Side-chain changes in a minibinder for a mycobacterial ANTAR protein

The target, an ANTAR domain-containing protein from Mycolicibacterium: MRNDWNPARSDPVFEDAVARARTLHLAEGVLVGLRRCAPENAIAELVSVAGAAGLSTSAVARELVTLVSGAANQGVESAARTVVHEQWGGLIGQGTPVQADNT

The starting minibinder, 68 residues long: SFIERIERLKEIVKKASPDKEEEVEEEVEKIKKTIEGMSEKKKERLYDVLLAGLLDGDYEGIVRLLQN

Predicted structure:
């Protein structure tokens, strides 16, 4: 039954794409804040990091938002989670601590 | 302005994924032709979806959305 060309009504592909876009914009904002860069530079970094890892940009973006929000240790292990921790963990101060010589 | 935003996004994806340069060019041209008859309001709502599809390399998803 093709009663319209309005994909927003009940198309799960459209709703998934909207959700991915929301996550990508959240990650963009996170990187703008962390790096103090232009929004297009944040997008380019997301795409470049995901492409080098063979991952979708949305998966990397989702894990970045998860890391910043403090929920990363409650998720399932994934390649995207590893990449995000390696790439941005130090910027957020959530990665492995640097050995401190503050005695 | 909308076309300029799509072109800028195209260049970002091409720079980040140079092995997909030809594929990205083809998909952006299809997008530009499909949206020509759409209202500015509809184009603005579609931009986020197109961004997600282009950034994820989900060109089949874009085609399905634009054809329905």
């Amino acid at each position: 039954m093709r009663n319209d060309w309005n994909p927003a009504r009940s198309d799960p592909v459209f709703e998934d794409a909207v959700a991915r876009a929301r996550t990508l914009h959240l990650a963009e904002g996170v990187l703008v804040g962390l790096r103090r860069c232009a929004p297009e530079n944040a997008i380019a970094e997301l795409v470049s990091v995901a492409g080098a890892a063979g991952l979708s940009t949305s998966a990397v973006a989702r894990e970045l938002v998860t890391l910043v929000s403090g929920a990363a240790n409650q998720g399932v292990e994934s390649a995207a989670r590893t990449v995000v921790h390696e790439q941005w963990g130090g910027l957020i101060g959530q990665g492995t601590p640097v050995q401190a010589d503050n005695t | 302005s909308f076309i300029e935003r799509i072109e800028r996004l195209k260049e970002i994806v091409k720079k980040a994924s140079p092995d997909k340069e030809e594929e990205v060019e083809e998909e952006v041209e299809k997008i530009k032709k499909t949206i020509e008859g759409m209202s500015e309001k509809k184009k603005e709502r579609l931009y986020d979806v197109l961004l997600a599809g282009l950034l994820d390399g989900d060109y089949e998803g874009i085609v399905r959305l634009l054809q329905n």

The site is mostly helical. The binder's third helix lies across target Phe14, Ala17, Ala21 and Leu24, with binder Asp56 and Asp58 beside target Arg20. Its first helix meets the target between Glu40 and Ser48, and its fourth reaches target Val13 and Phe14. Every structure and change in binding we discuss is computed, not measured.

Trial 1. We begin with D56N, and predicted binding worsens sharply. Binder Asp56, in helix 3, forms a salt bridge with target Arg20 and hydrogen bonds with target Thr57 and Ser58. With asparagine, no reliable complex emerges. The shapes are so alike that the lost charge is the likely cause.

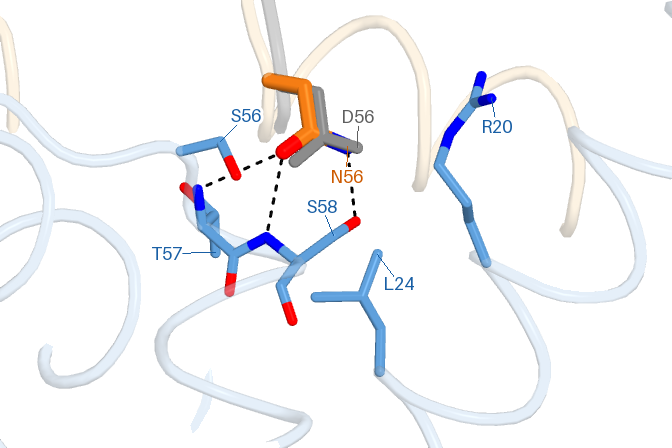
D56N near target Arg20, Thr57 and Ser58, with the old side chain gray, the new one orange and target residues blue. In every panel, a dashed line is a polar contact in that particular model; the text goes by what most predictions agree on, which may be fewer bonds.

Trial 2. The L51R variant is predicted to bind far better and becomes the running best. In helix 3, leucine rests against target Leu24. Arginine instead lies along target His25 and forms a salt bridge with target Glu28, so length and positive charge seem to suit this spot.

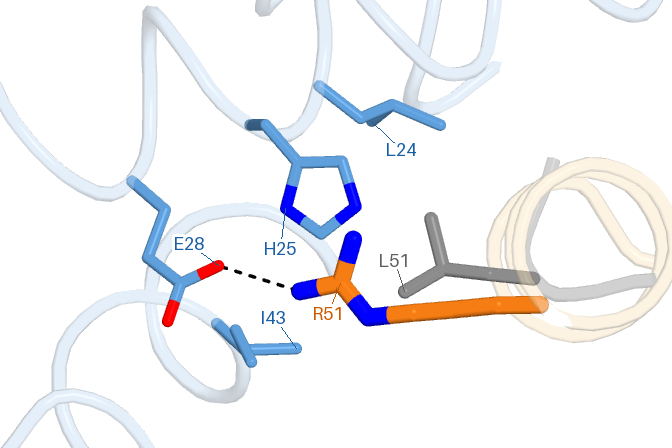
L51R with target Leu24, His25, Glu28 and Ile43.

Trial 3. For D56P, computed affinity is far lower than for the running best. Proline cannot supply the aspartate's hydrogen bonds to target Thr57 and Ser58, and it may distort helix 3. Again the binder finds no dependable placement.

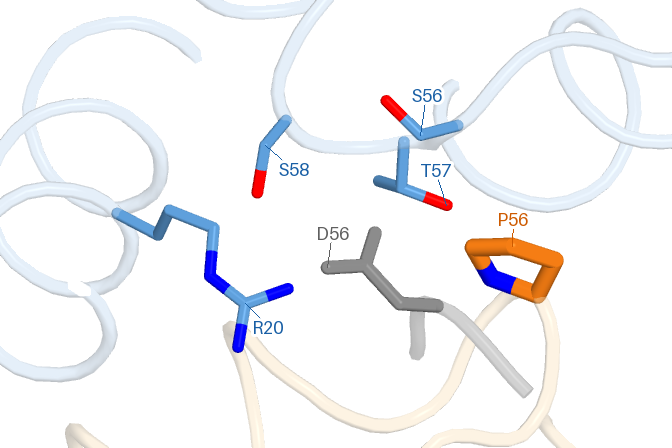
D56P with target Arg20, Thr57 and Ser58.

Trial 4. Binding after L55Y is expected to be weaker. In helix 3, tyrosine keeps the leucine's packing against target Leu24, Ile43 and Val47, and its backbone hydrogen bond to target Thr57. The contacts leave the loss unexplained, though a large ring with a polar tip may fit this hydrophobic pocket poorly.

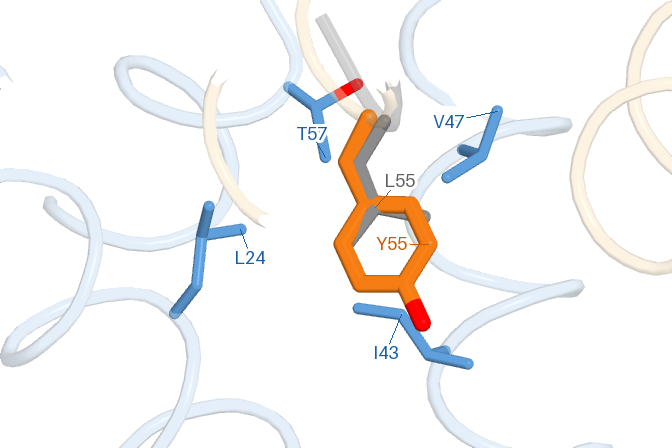
L55Y with target Leu24, Ile43, Val47 and Thr57.

Trial 5. The R45Q variant performs on par with the running best in the prediction, so arginine stays. Binder Arg45, in helix 3, only grazes target Trp5 and Asn6, and glutamine makes no lasting contact. There is apparently little to lose.

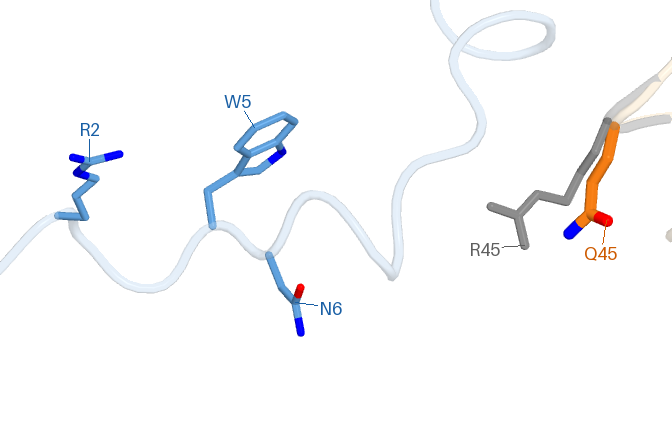
R45Q with target Arg2, Trp5 and Asn6.

Trial 6. Next comes V49I, and modelled binding worsens. Both side chains reach from helix 3 to target Phe14, Ala17 and Val18. With the same partners, the cause is unclear; perhaps valine already fills the available space.

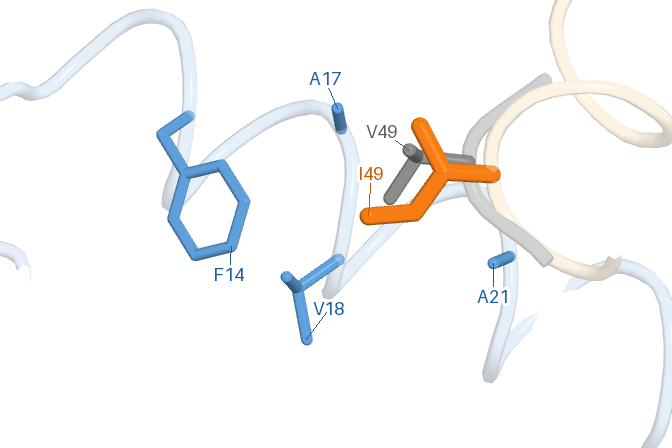
V49I with target Phe14, Ala17, Val18 and Ala21.

Trial 7. The variant with K42D and R51K, both in helix 3, is predicted to bind worse. Aspartate gives up binder Lys42's contact with target Trp5, while the new Lys51 retains the arginine's contacts with target His25 and Glu28. Either substitution could be responsible.

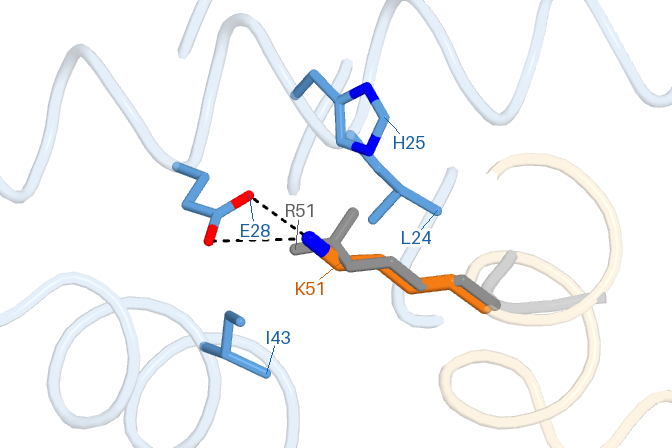
R51K with target Leu24, His25, Glu28 and Ile43.

Trial 8. For K42Y with R64Q, computed affinity is lower. Binder Tyr42 lies against target Trp5, as lysine does. In helix 4, Gln64 settles on target Val13, which arginine merely brushes. Both substitutions remove a positive charge, but the contacts neither explain the decline nor separate their effects.

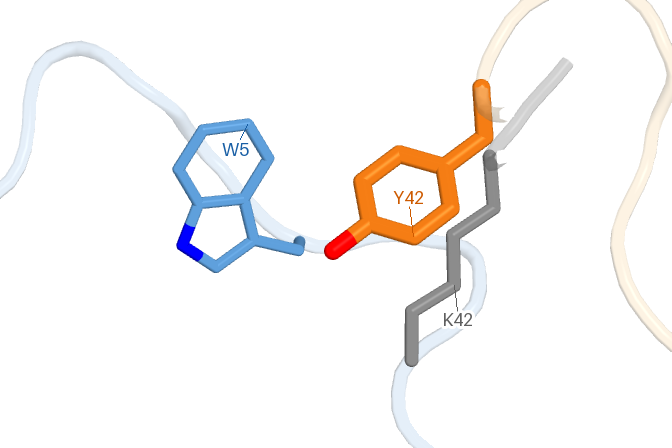
K42Y with target Trp5.

Trial 9. Predicted binding after K41Q is about the same, and lysine stays. Neither side chain at this helix 3 position holds on to the target, which probably explains the indifference.

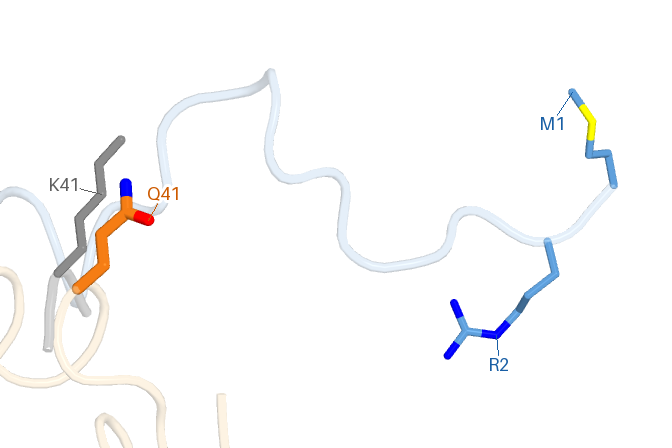
K41Q with target Met1 and Arg2.

Trial 10. The G53L variant performs better in the prediction and becomes the running best. Glycine offers the target nothing from this point in helix 3, whereas leucine covers target Ala17. Binder Arg51 also picks up target Ile43. The added hydrophobic contact probably helps, and leucine may steady the helix too.

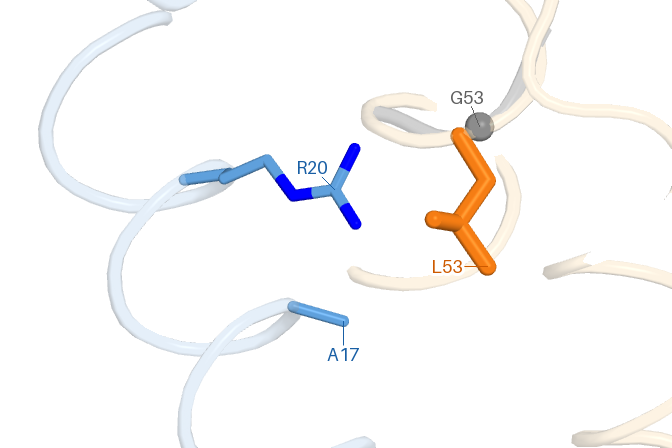
G53L with target Ala17 and Arg20.

Trial 11. We turn to S17F, and predicted binding worsens. Binder Ser17, in the loop after helix 1, just skims target Val47. Phenylalanine reaches target Gly51, but binder Ala16 loses target Ala44, binder Leu55 loses target Leu24, and binder Ile12 trades target Glu40 for Val47. The ring seems to nudge the binder out of position.

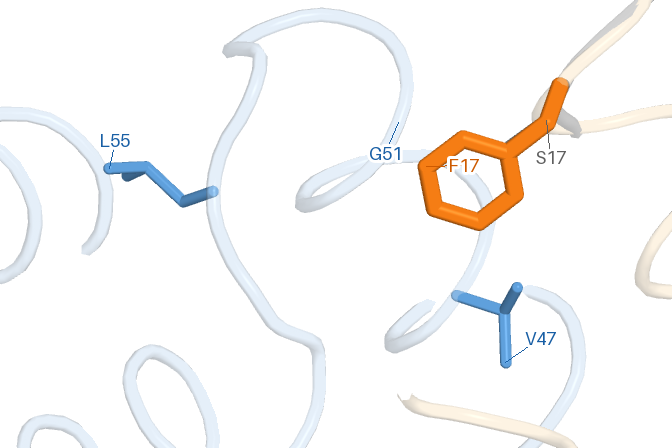
S17F with target Val47, Gly51 and Leu55, the old binder overlaid on the new pose.

Trial 12. The variant with S17F and R45Y is expected to bind far worse. Binder Phe17 touches target Val47 and Gly51, and Tyr45 gains target Trp5, Pro7 and Phe14. Yet helix 1 loses contacts with target Glu40 and Ala44, including binder Arg8's salt bridge. The drop exceeds that for S17F alone, suggesting that tyrosine adds to the disturbance.

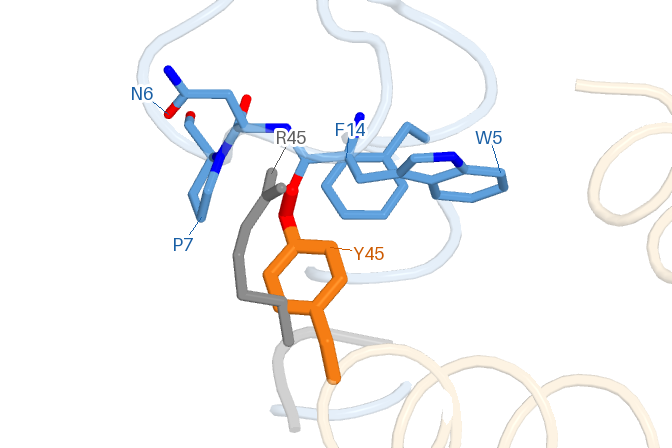
R45Y with target Trp5, Asn6, Pro7 and Phe14.

Trial 13. For R8K with L53R, modelled affinity is far lower. In helix 1, the shorter lysine hardly reaches target Glu40, and the salt bridge goes. Binder Arg53 abandons target Ala17 and brings positive charge near target Arg20. Both changes could plausibly hurt, and we cannot divide the blame.

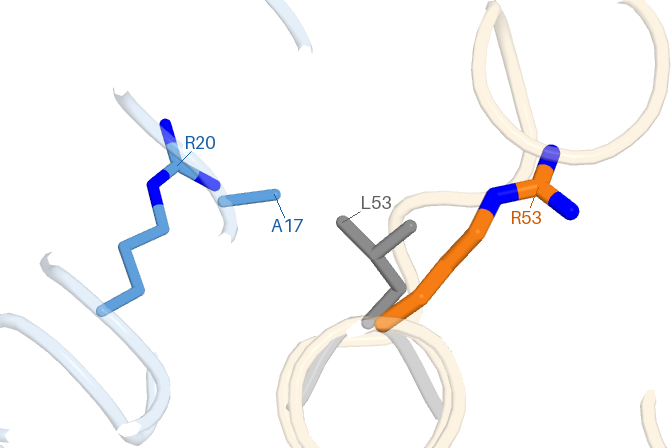
L53R with target Ala17 and Arg20.

Trial 14. Computed binding after A52V is weaker. Binder Ala52, in helix 3, sits against target Arg20 and Ala21. Valine adds target Leu24, and binder Arg64 gains a salt bridge with target Asp11. However, binder Leu55 loses Leu24, and helix 1 loses packing on target Glu40 and Ala44. The branched side chain probably needs more room than it has.

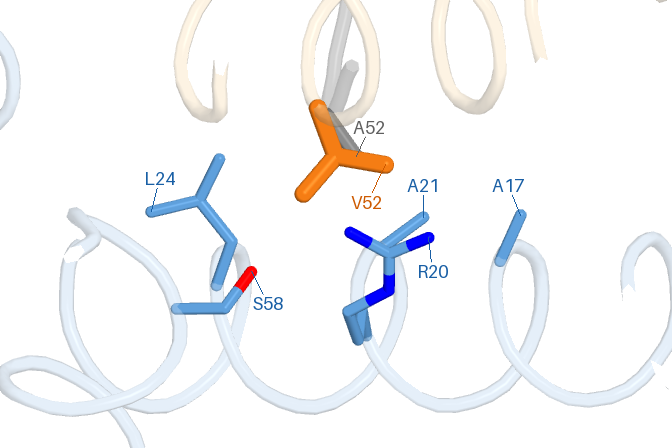
A52V with target Ala17, Arg20, Ala21 and Leu24.

Trial 15. The K42R variant is predicted to perform on par with the running best, which stays unchanged. Binder Lys42 now has no persistent partner, and arginine only brushes target Asn3 and Asp4. Keeping the charge at this peripheral position seems to change little.

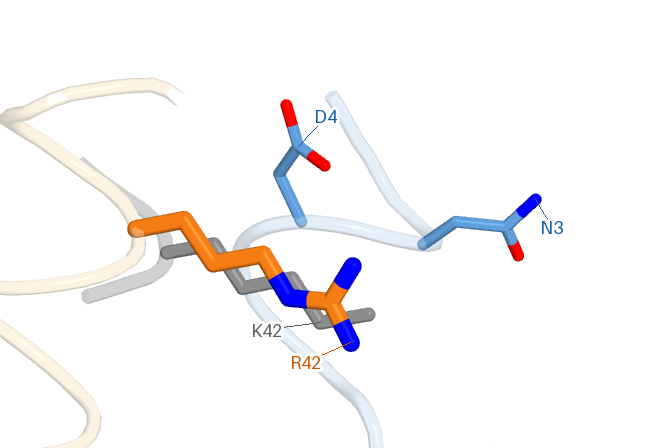
K42R with target Asn3 and Asp4.

Trial 16. Now consider D58G: predicted binding worsens greatly. Binder Asp58, in the loop after helix 3, forms a salt bridge with target Arg20. Glycine removes it, and binder Ala16 loses target Ala44. The missing charge probably matters, and a looser loop may add to the cost.

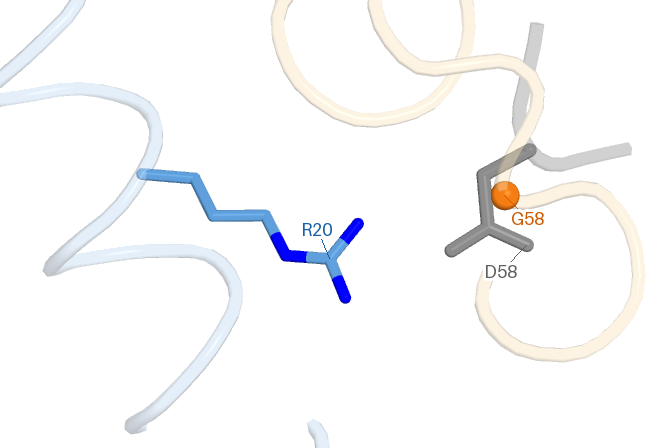
D58G with target Arg20.

Trial 17. The variant with K42R and L65I is predicted to bind better and becomes the running best. Binder Arg42 makes no stable contact. In helix 4, Leu65 at this stage touches only target Phe14, while isoleucine covers target Val13 as well. Since K42R alone is neutral, this broader hydrophobic packing is the likelier source of the gain.

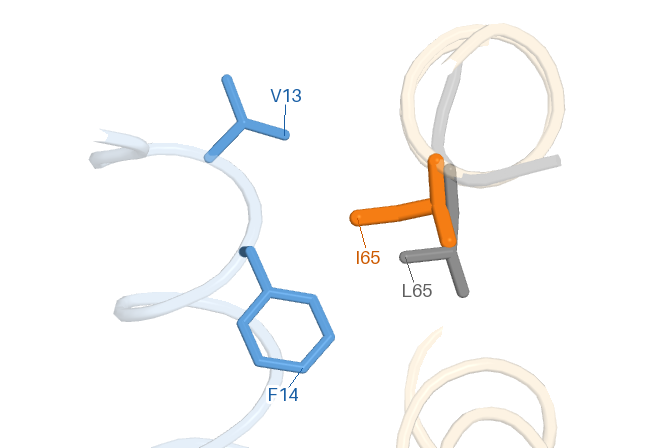
L65I with target Val13 and Phe14.

Trial 18. For S17F with K41E, expected affinity is lower. Binder position 41 stays clear of the target despite the reversed charge. Binder Phe17 meets target Val47 and Gly51, while binder Ala16 and Leu55 lose target Ala44 and Leu24, respectively. This echoes trial 11 and points toward the ring.

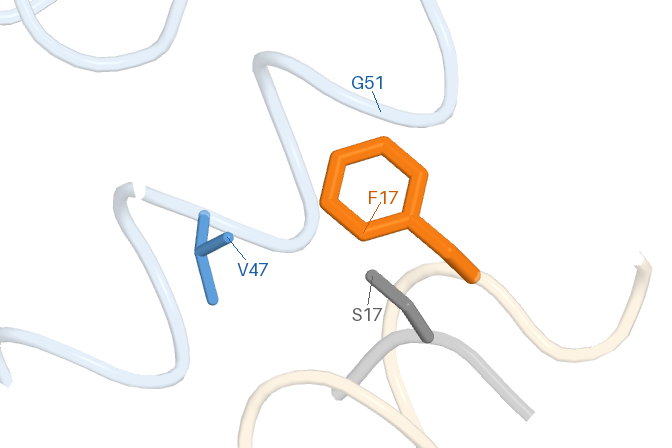
S17F with target Val47 and Gly51.

Trial 19. Predicted binding after S17F alone, on the current running best, is much weaker. The ring again lies on target Val47 and Gly51. Binder Asp48 gains packing against target His25, but binder Ala16 loses target Ala44, as in every Phe17 variant. Bulk in this loop appears to unseat the end of helix 1.

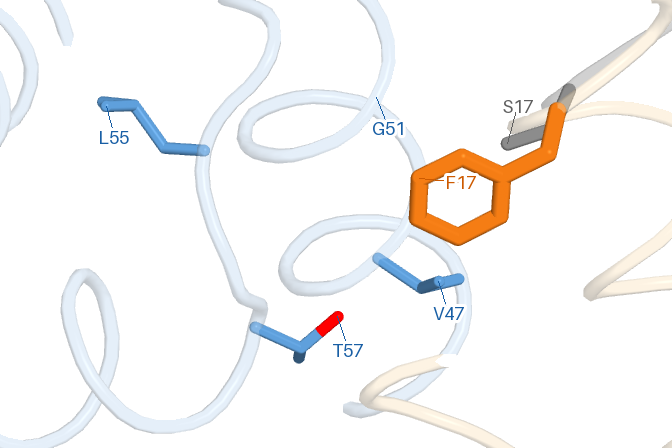
S17F with target Val47, Gly51, Leu55 and Thr57, the old binder overlaid on the new pose.

The best design overall comes from trial 17 and carries K42R, L51R, G53L and L65I. It is predicted to bind far better than the start, with a confidently modelled interface.

Its sequence: SFIERIERLKEIVKKASPDKEEEVEEEVEKIKKTIEGMSEKRKERLYDVLRALLLDGDYEGIVRILQN

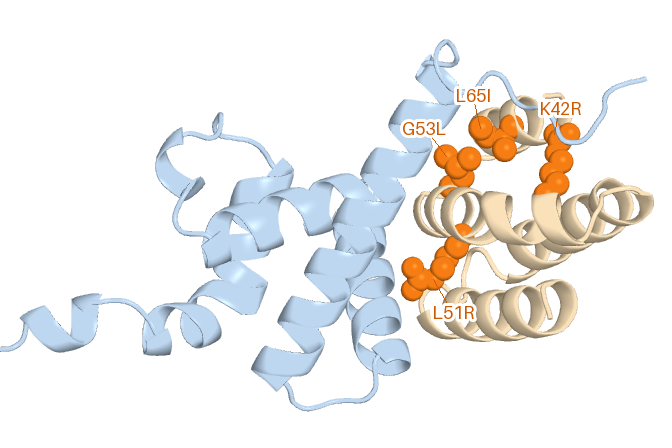
The final complex, with the target pale blue, the binder pale orange and side chains that differ from the start as orange spheres.

So what does this target want? The predictions favor well-placed charges around a closely fitted hydrophobic center. Binder Asp56 and Asp58 pair with target Arg20, and Asp56 also hydrogen bonds to target Thr57 and Ser58. Arginines at binder positions 51 and 8 meet target Glu28 and Glu40, although the lysine alternatives are tested only alongside other substitutions.

Between these charges, the predictions favor aliphatic binder side chains of the right size: Val49 on target Phe14, Ala17 and Val18, small Ala52 against target Ala21, Leu53 on target Ala17, Leu55 on target Leu24 and Ile43, and Ile65 across target Val13 and Phe14. Binder Ile12 and Ala16 seat helix 1 on target Ala44. Binder positions 41, 42 and 45 tolerate mild polar swaps but gain nothing from them.

What the predictions advise against is removing either aspartate, enlarging binder positions 49, 52 or 55, or putting phenylalanine at binder position 17. Here, a new contact is often a poor trade when it displaces those already in place.